Side-chain changes in a nanobody modelled against a DUF4404 protein

The starting design is a 124-residue nanobody (VHH) for which the prediction finds no reliable placement on its target, a DUF4404 domain-containing protein from Rhodobacterales. All structures and effects on binding described here are computed, and none has been measured. Residues are numbered sequentially along each chain, without an antibody numbering scheme.

Target sequence: MTDQQKRISELTARINAAEPGTRHGLQPELERLIHELEAASAPVPPELRDLNETLLGEAIEAQFDNMPV

Starting design: QVQLQESGGGLVQPGGSLRLSCAASGRTFSTFAMGWFRQAPGKGREFVASIRTRDGSTDYTDSVKGRFTISRDNAKNTMYLQMNNLKPEDTATYYCARGPPVIYDLTEENFQHWGQGTQVTVSS

Predicted structure:
């Protein structure tokens, strides 16, 4: 398994283990990983992009529930 | 949060068929991989089949290919394993499992959520 595959596996496992209501806190790490893969001209599994979109939606929902004031 | 419950196991004669079910409680998102593992007496837990969420693609261990079919019903949050032409070698406790959407190595370490198991016994 390549270093890139290991990084993908470790982050997605953390997301899979996290509670659904709070896993969106890992979205910035996922986006950074996607950017690093793109910068290295490495393949980005489509599932990562799908997951990133899902986490963005969850972060937006949490923002409405916990709006900073 | 995530609970997985297997059902459908039992005693069957060689050549027979069984259909295992794995019901997920709580919310299930389409961004997970699902799989079946089995553990025979005195052996480690081995991969049987997986189904990916994005394109529904499947993987099978060689010994069950052509005999077992994994499927899912997202409306019911349920995964199935149709087992045909069962052999004594298929006797094991079968576990359903949930892993992340990207898995490069189909081993038990890469699945974070597990059911309690259902017994399948193939004997004459």
């Amino acid at each position: 398994m390549t270093d890139q595959q290991k990084r993908i596996s470790e982050l997605t496992a953390r997301i899979n283990a996290a509670e659904p209501g709070t896993r969106h806190g890992l979205q910035p790490e996922l986006e950074r990983l996607i950017h690093e893969l793109e910068a290295a001209s490495a393949p980005v599994p489509p599932e990562l992009r799908d997951l990133n979109e899902t986490l963005l939606g969850e972060a937006i929902e949490a923002q409405f529930d916990n709006m900073p004031v | 949060q995530v609970q997985l419950q297997e059902s459908g196991g039992g005693l069957v004669q060689p050549g027979g068929s069984l259909r295992l079910s794995c019901a997920a409680s709580g919310r299930t998102f389409s961004t997970f991989a699902m799989g079946w593992f089995r553990q025979a007496p005195g052996k480690g837990r081995e991969f049987v089949a997986s189904i990916r969420t994005r394109d529904g693609s499947t993987d099978y261990t060689d010994s069950v290919k052509g005999r077992f079919t994994i499927s899912r019903d997202n409306a019911k949050n349920t995964m199935y394993l149709q087992m045909n032409n069962l052999k004594p070698e298929d006797t094991a406790t079968y576990y359903c499992a949930r892993g992340p959407p990207v898995i490069y190595d189909l081993t038990e370490e890469n699945f974070q959520h597990w059911g309690q198991g259902t017994q399948v016994t193939v004997s004459s």

Each trial alters the running best, which is initially the starting design.

(1) In comparison to the running best, the binder carrying Y104->V in CDR3 shows a predicted loss of affinity for the target. The change trades a large aromatic ring and its hydroxyl for a short, branched hydrocarbon. Neither version settles into a dependable pose, so no particular contact can account for the loss. The binder keeps Y104.

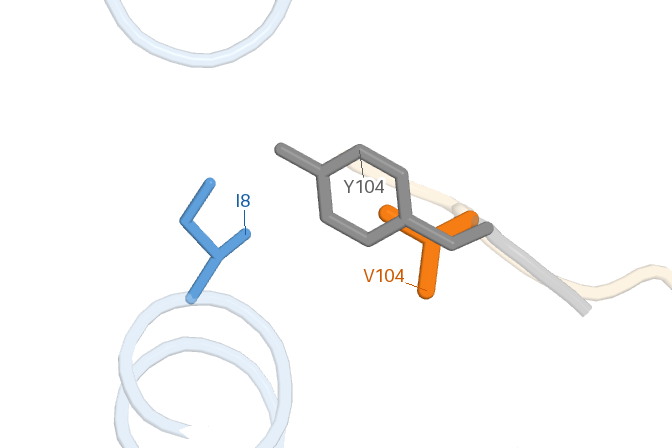
Y104->V near target I8, with the old binder laid onto the new pose; in the close-ups the old side chain is gray, the new one orange and target residues blue. The close-ups each come from a single predicted structure, whose polar contacts are dashed; the text goes by what most predictions agree on, which may be fewer bonds.

(2) With G99->T, also in CDR3, predicted binding stays about where it was. Threonine adds a branched side chain and restricts a backbone that glycine leaves flexible. The placement is uncertain both before and after, so the result says little about what this position would tolerate in a docked binder. G99 remains.

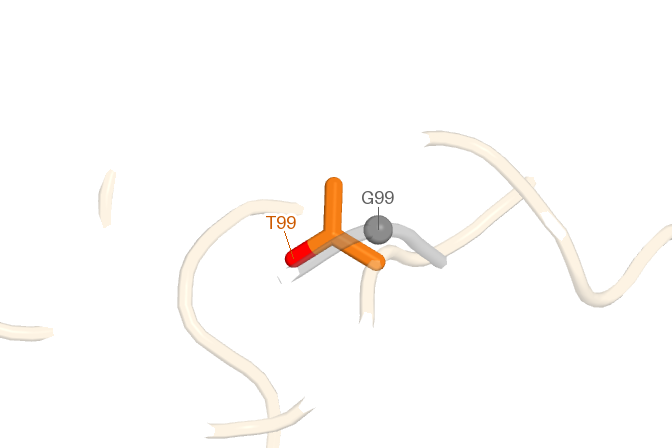
G99->T, with the old binder laid onto the new pose and no target residue close enough to be drawn.

(3) The R27->S variant, changed in CDR1, looks in the prediction like a better binder than the running best. A defined pose now emerges, with binder S27 resting against P20 in a loop of the target. A small, neutral side chain may fit beside that loop more easily than a long, charged one, although the arginine has no trustworthy pose for comparison. S27 is carried forward.

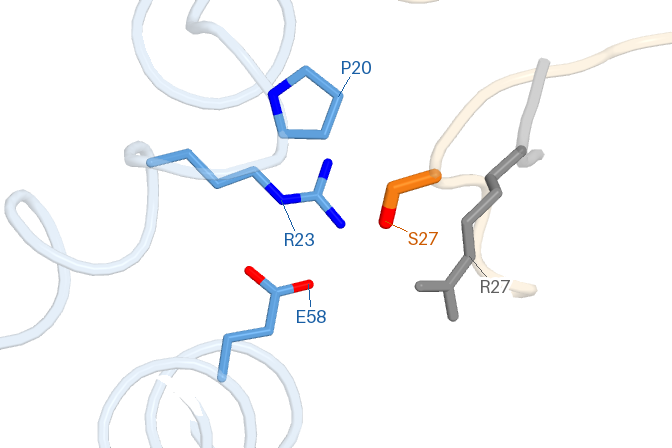
R27->S with target P20, R23 and E58.

(4) Together, T31->L and F32->A in CDR1 are predicted to make the binder tighter than the running best. Binder T31 touches only target D50, whereas L31 also reaches L51 and T54 along the same helix. The ring of binder F32 lies against target N16, R23 and L51, and the alanine that replaces it has no lasting contact. CDR3 adjusts as well: P100 gains target N16 and V102 gains target E47, while R98 loses a hydrogen bond to the backbone of target N16 and P101 leaves target T12. Leucine plausibly takes over the nonpolar contact with target L51 as the ring vacates it, but the contributions of the two changes cannot be separated. Both are kept.

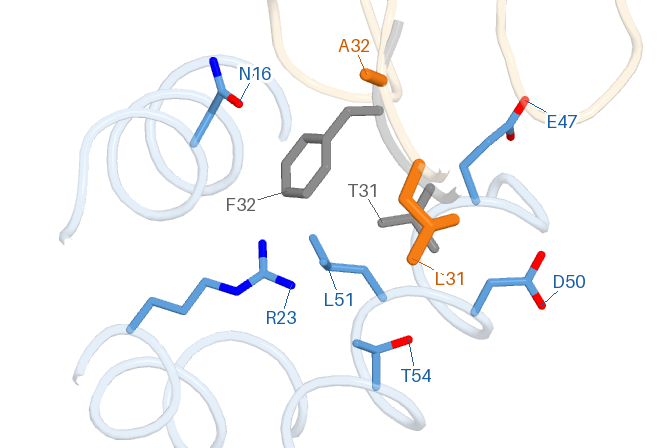
T31->L and F32->A with target N16, R23, E47, D50, L51 and T54.

(5) With P101->W and Y104->T introduced in CDR3, the computed affinity falls sharply. In the running best, binder P101 sits against target E47, and binder Y104 covers M1, Q5 and I8 at the target's N-terminal end. The variant cannot be placed with confidence. Tryptophan may be too bulky for the space beside E47, and threonine is probably too short to cover what tyrosine does. Either or both could be responsible, and neither is retained.

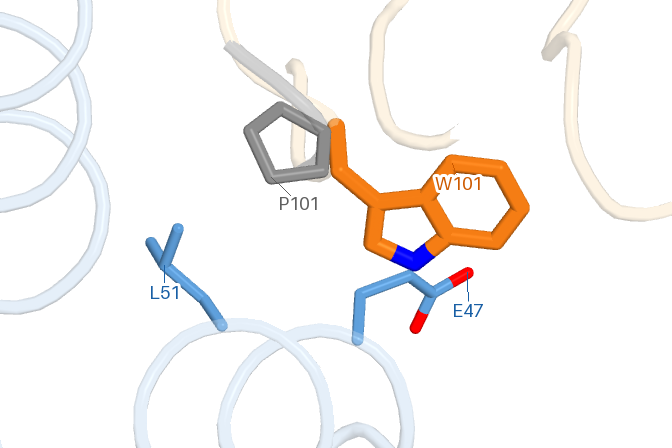
P101->W beside target E47 and L51, with the variant laid onto the earlier design's pose.

(6) Relative to the running best, the binder carrying P100->R and Y104->H in CDR3 shows a large loss of predicted affinity. Binder P100 lies against T12, A13 and N16 on the target's first helix, with Y104 further along at target M1, Q5 and I8. After the changes, no stable arrangement is found. Arginine puts a long, charged chain where a compact ring fits, and histidine offers a smaller, more polar surface than tyrosine. The pairing leaves the share of each unknown, and both are discarded.

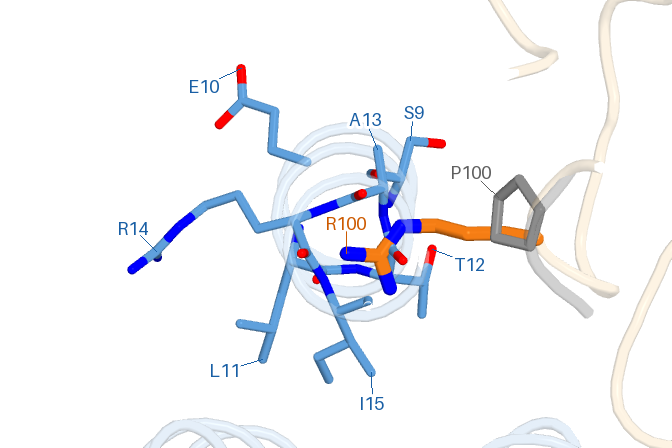
P100->R beside the target stretch from S9 to I15, with the variant laid onto the earlier design's pose.

(7) On making V102->S in CDR3, modelled binding goes down steeply. Binder V102 contacts target I8, P45 and E47, bridging the first helix and the start of a later one. With serine, the binder no longer has a well-defined position. Because this is a single change, it points directly to the valine, whose methyl groups probably fill a largely nonpolar patch that a small hydroxyl side chain cannot. V102 stays.

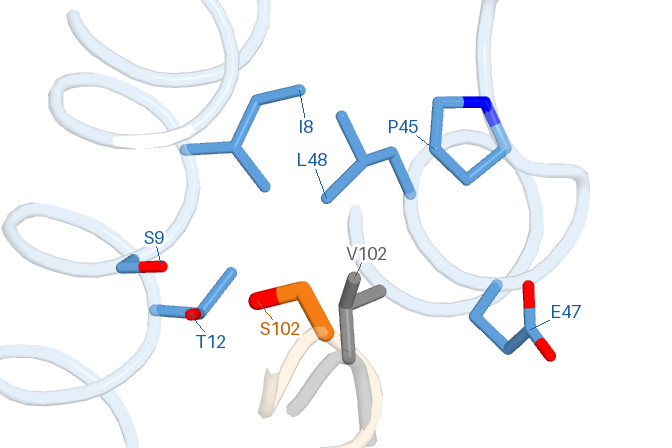
V102->S among target I8, S9, T12, P45, E47 and L48, with the variant laid onto the earlier design's pose.

(8) The P101->V variant, again in CDR3, is predicted to be a better binder than the running best. Valine contacts target E47 just as proline does, and the differences appear in its neighbours. The backbone of binder V102 gains a hydrogen bond to target T12, while V102 loses contact with target E47 and binder P100 with target N16. Removing the proline ring may let the loop settle more comfortably against the helix while retaining a compact, nonpolar side chain. V101 joins the running best.

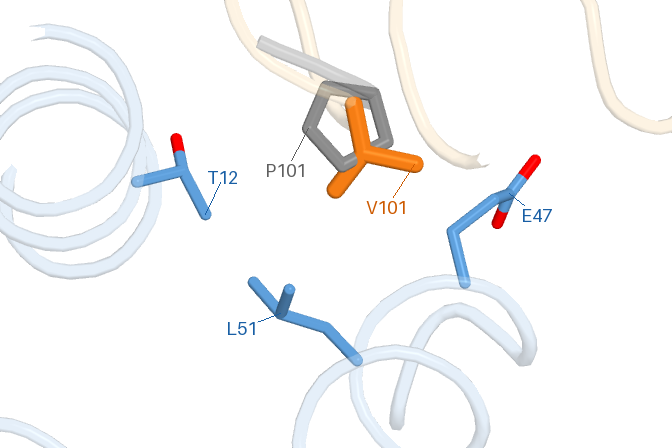
P101->V with target T12, E47 and L51.

(9) T28->S in CDR1 and P100->G in CDR3 are expected to make the binder much looser than the running best. Binder T28 has no persistent contact with the target, whereas P100 rests on target T12 and A13. The variant's placement is unreliable. The proline is the likelier cause, since glycine removes both its contact surface and its rigidity, but this trial alone cannot establish that. Neither change is adopted.

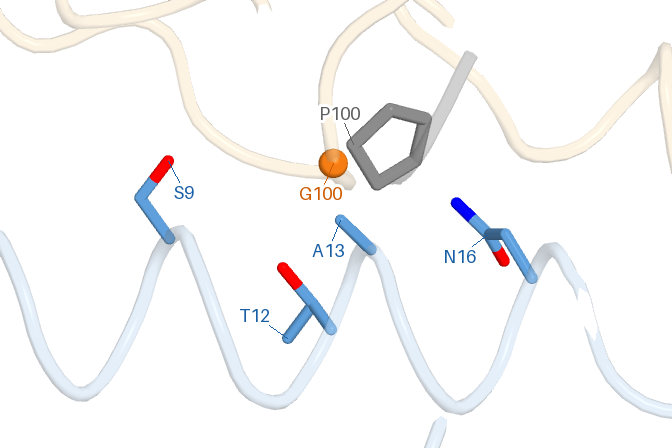
P100->G with target S9, T12, A13 and N16.

(10) With P100->G introduced alone, the predicted affinity again falls sharply. The contact of binder P100 with target T12 and A13 gives way to an uncertain pose, so this change suffices for a loss like that of the previous trial, and the effect of T28->S remains unknown. Proline probably both shapes CDR3 and presents a small nonpolar face to the helix. P100 is preserved.

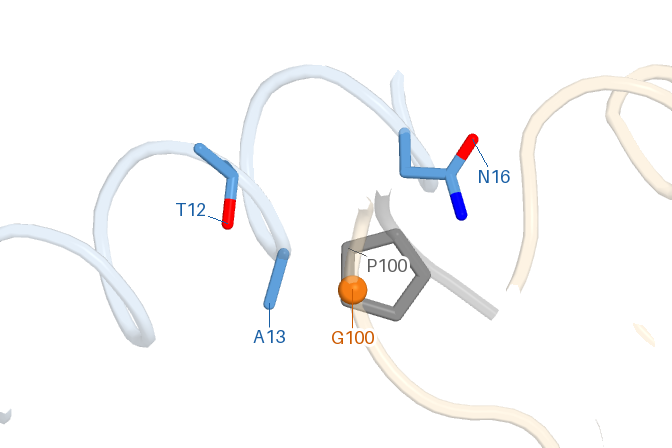
P100->G with target T12, A13 and N16.

(11) In comparison to the running best, the binder carrying A33->V in CDR1 and L106->F in CDR3 shows a computed gain in affinity. Neither position touches the target consistently, before or after. Elsewhere, binder V101 gains target T12 and L51, and binder V102 gains target P45 while giving up target L48 and its backbone hydrogen bond to T12. The larger nonpolar side chains may act within the nanobody, altering how CDR3 is supported. That explanation is indirect, and neither change can be credited alone. Both are carried forward.

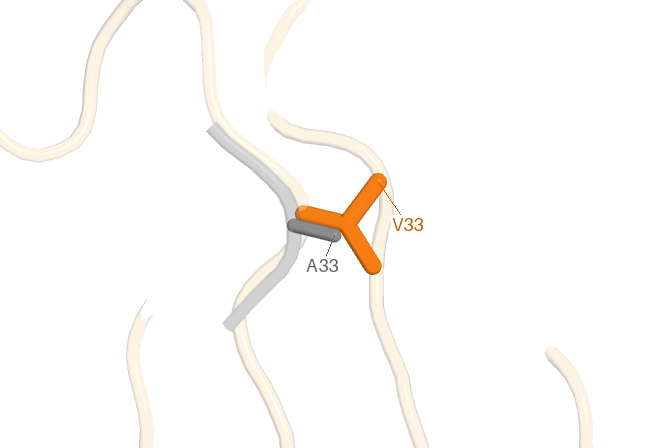
A33->V, with no target residue close enough to be drawn.

(12) With G99->S in CDR3, predicted binding goes down by a wide margin. Binder G99 only grazes target N16, yet the serine variant loses its defined pose. The docked loop may need a backbone conformation that glycine adopts easily, or may lack room for a side chain here. The neutral result for threonine in trial 2 is compatible with this, since that binder had no settled pose to lose. G99 is kept.

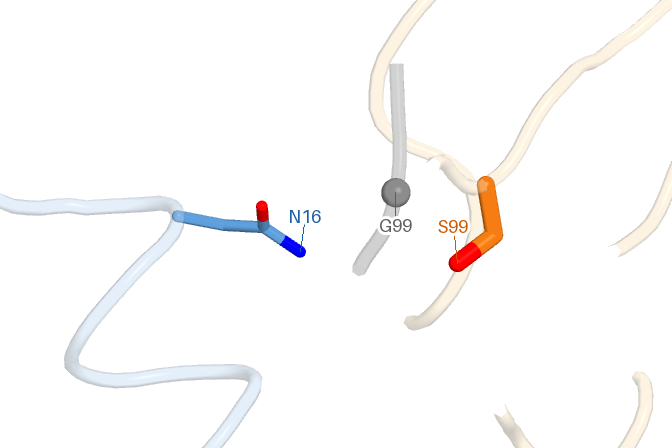
G99->S beside target N16.

(13) The L31->Q variant, changed in CDR1, looks in the model like neither a better nor a worse binder than the running best. Leucine lies against target D50, L51 and T54. Glutamine preserves the contact with L51 and forms hydrogen bonds to the backbone of D50 and to T54. These polar interactions apparently make up for the reduced nonpolar surface without exceeding it, suggesting that this mixed patch accepts either chemistry from a side chain of sufficient reach. The running best retains L31.

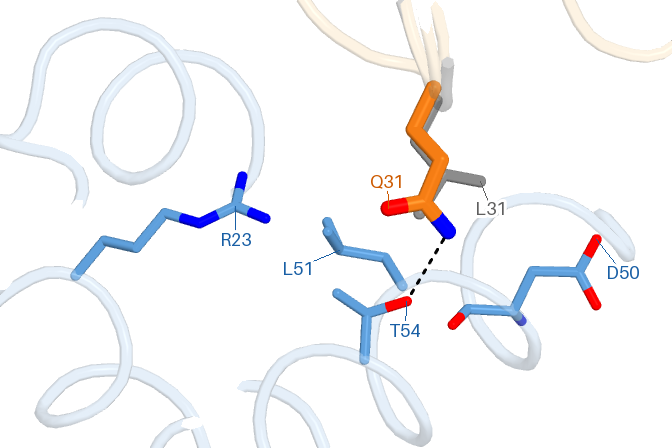
L31->Q with target R23, D50, L51 and T54.

(14) R98->A and P100->T, both in CDR3, are predicted to leave the binder far looser than the running best. Binder R98 hydrogen-bonds to target N16 through both backbone and side chain, despite lying near the like charge of target R23, and binder P100 meets target T12 and A13. The variant has no convincing placement. Alanine removes the possible repulsion but also the side-chain hydrogen bond, and threonine lacks the constraint of proline. Given the sensitivity of position 100, the loss does not show that R98 is itself required. Both changes are dropped.

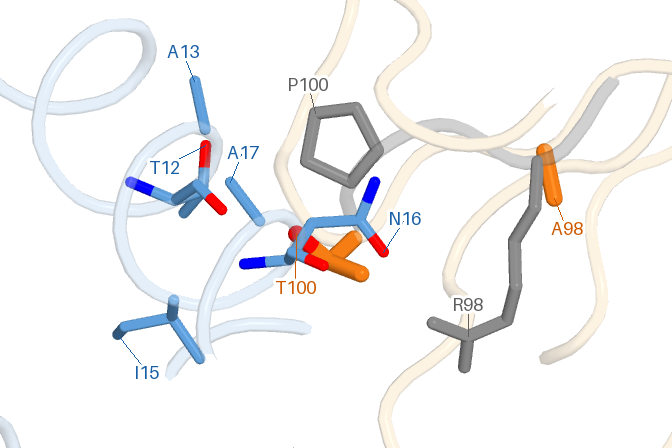
R98->A and P100->T near target T12, A13, I15, N16 and A17, with the variant laid onto the earlier design's pose.

(15) With L31->I in CDR1 and G99->S in CDR3 introduced, the modelled affinity drops markedly. Binder L31 spans target D50, L51 and T54 in the running best, and G99 brushes target N16, but the variant cannot be reliably positioned. G99->S causes a large loss by itself in trial 12, so this result reveals little about isoleucine at position 31. The running best is unchanged.

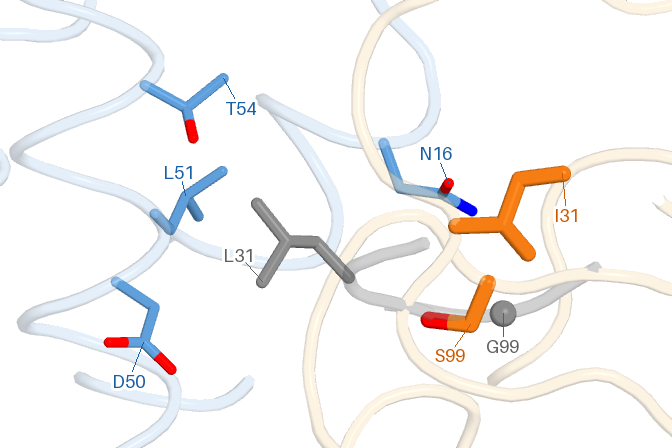
L31->I and G99->S near target N16, D50, L51 and T54, with the variant laid onto the earlier design's pose.

(16) Compared with the running best, the binder carrying G26->I in CDR1 shows a large predicted loss of affinity. Binder G26 just skims target P20, and isoleucine makes no sustained contact in spite of its size. Further away, binder H113 loses its hydrogen bond to the backbone of target N16, and binder D55 comes close to the like charge of target E47. Binder P100 gains target N16 and V102 gains target L48, evidently without compensating. A branched residue may distort a turn that favors glycine and so shift the whole binder. G26 remains.

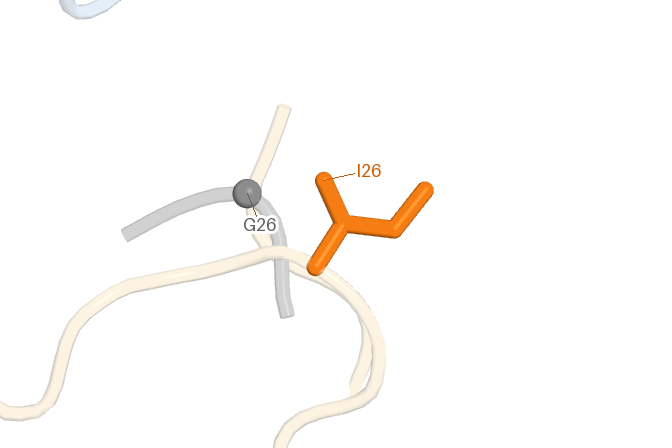
G26->I, with no target residue close enough to be drawn.

The overall best is the design from trial 11, which carries R27->S, T31->L, F32->A, A33->V, P101->V and L106->F. It is predicted to bind far better than the starting design, with a confidently modelled interface.

Final design: QVQLQESGGGLVQPGGSLRLSCAASGSTFSLAVMGWFRQAPGKGREFVASIRTRDGSTDYTDSVKGRFTISRDNAKNTMYLQMNNLKPEDTATYYCARGPVVIYDFTEENFQHWGQGTQVTVSS

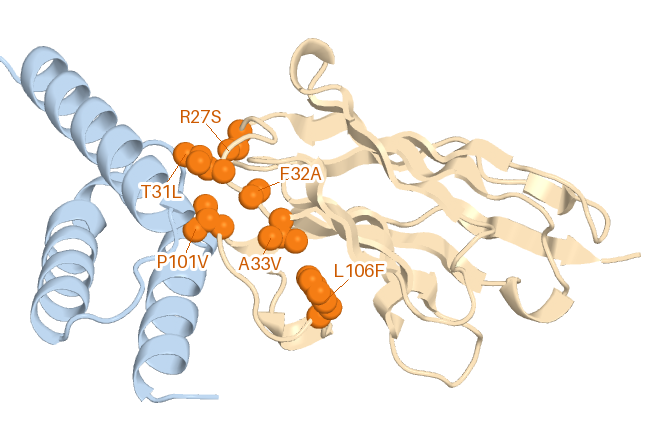
The final complex, with the target pale blue, the binder pale orange and the side chains that differ from the start as orange spheres.

Against this target, the predictions favor a compact, nonpolar CDR3 segment lying across two helices. Binder P100 meets target T12 and A13, V101 meets T12, E47 and L51, and V102 meets I8 and P45. Single changes support proline at 100, valine over proline at 101 and valine over serine at 102. Binder Y104 extends the surface to target Q5 and I8, and every variant replacing it fares worse, though only one tests it alone. In CDR1, position 31 suits a side chain that reaches target D50, L51 and T54, whether leucine or glutamine, and position 27 favors serine over arginine.

Polar contacts border this core. Binder R98, Q112 and H113 hydrogen-bond to target N16, and binder R54 in CDR2 lies against target P46 and E47 while forming a salt bridge with D50, although no trial isolates any of these. The predictions argue against replacing binder G26 or G99 in the docked design, loosening the loop at P100, or putting a small polar residue at 102.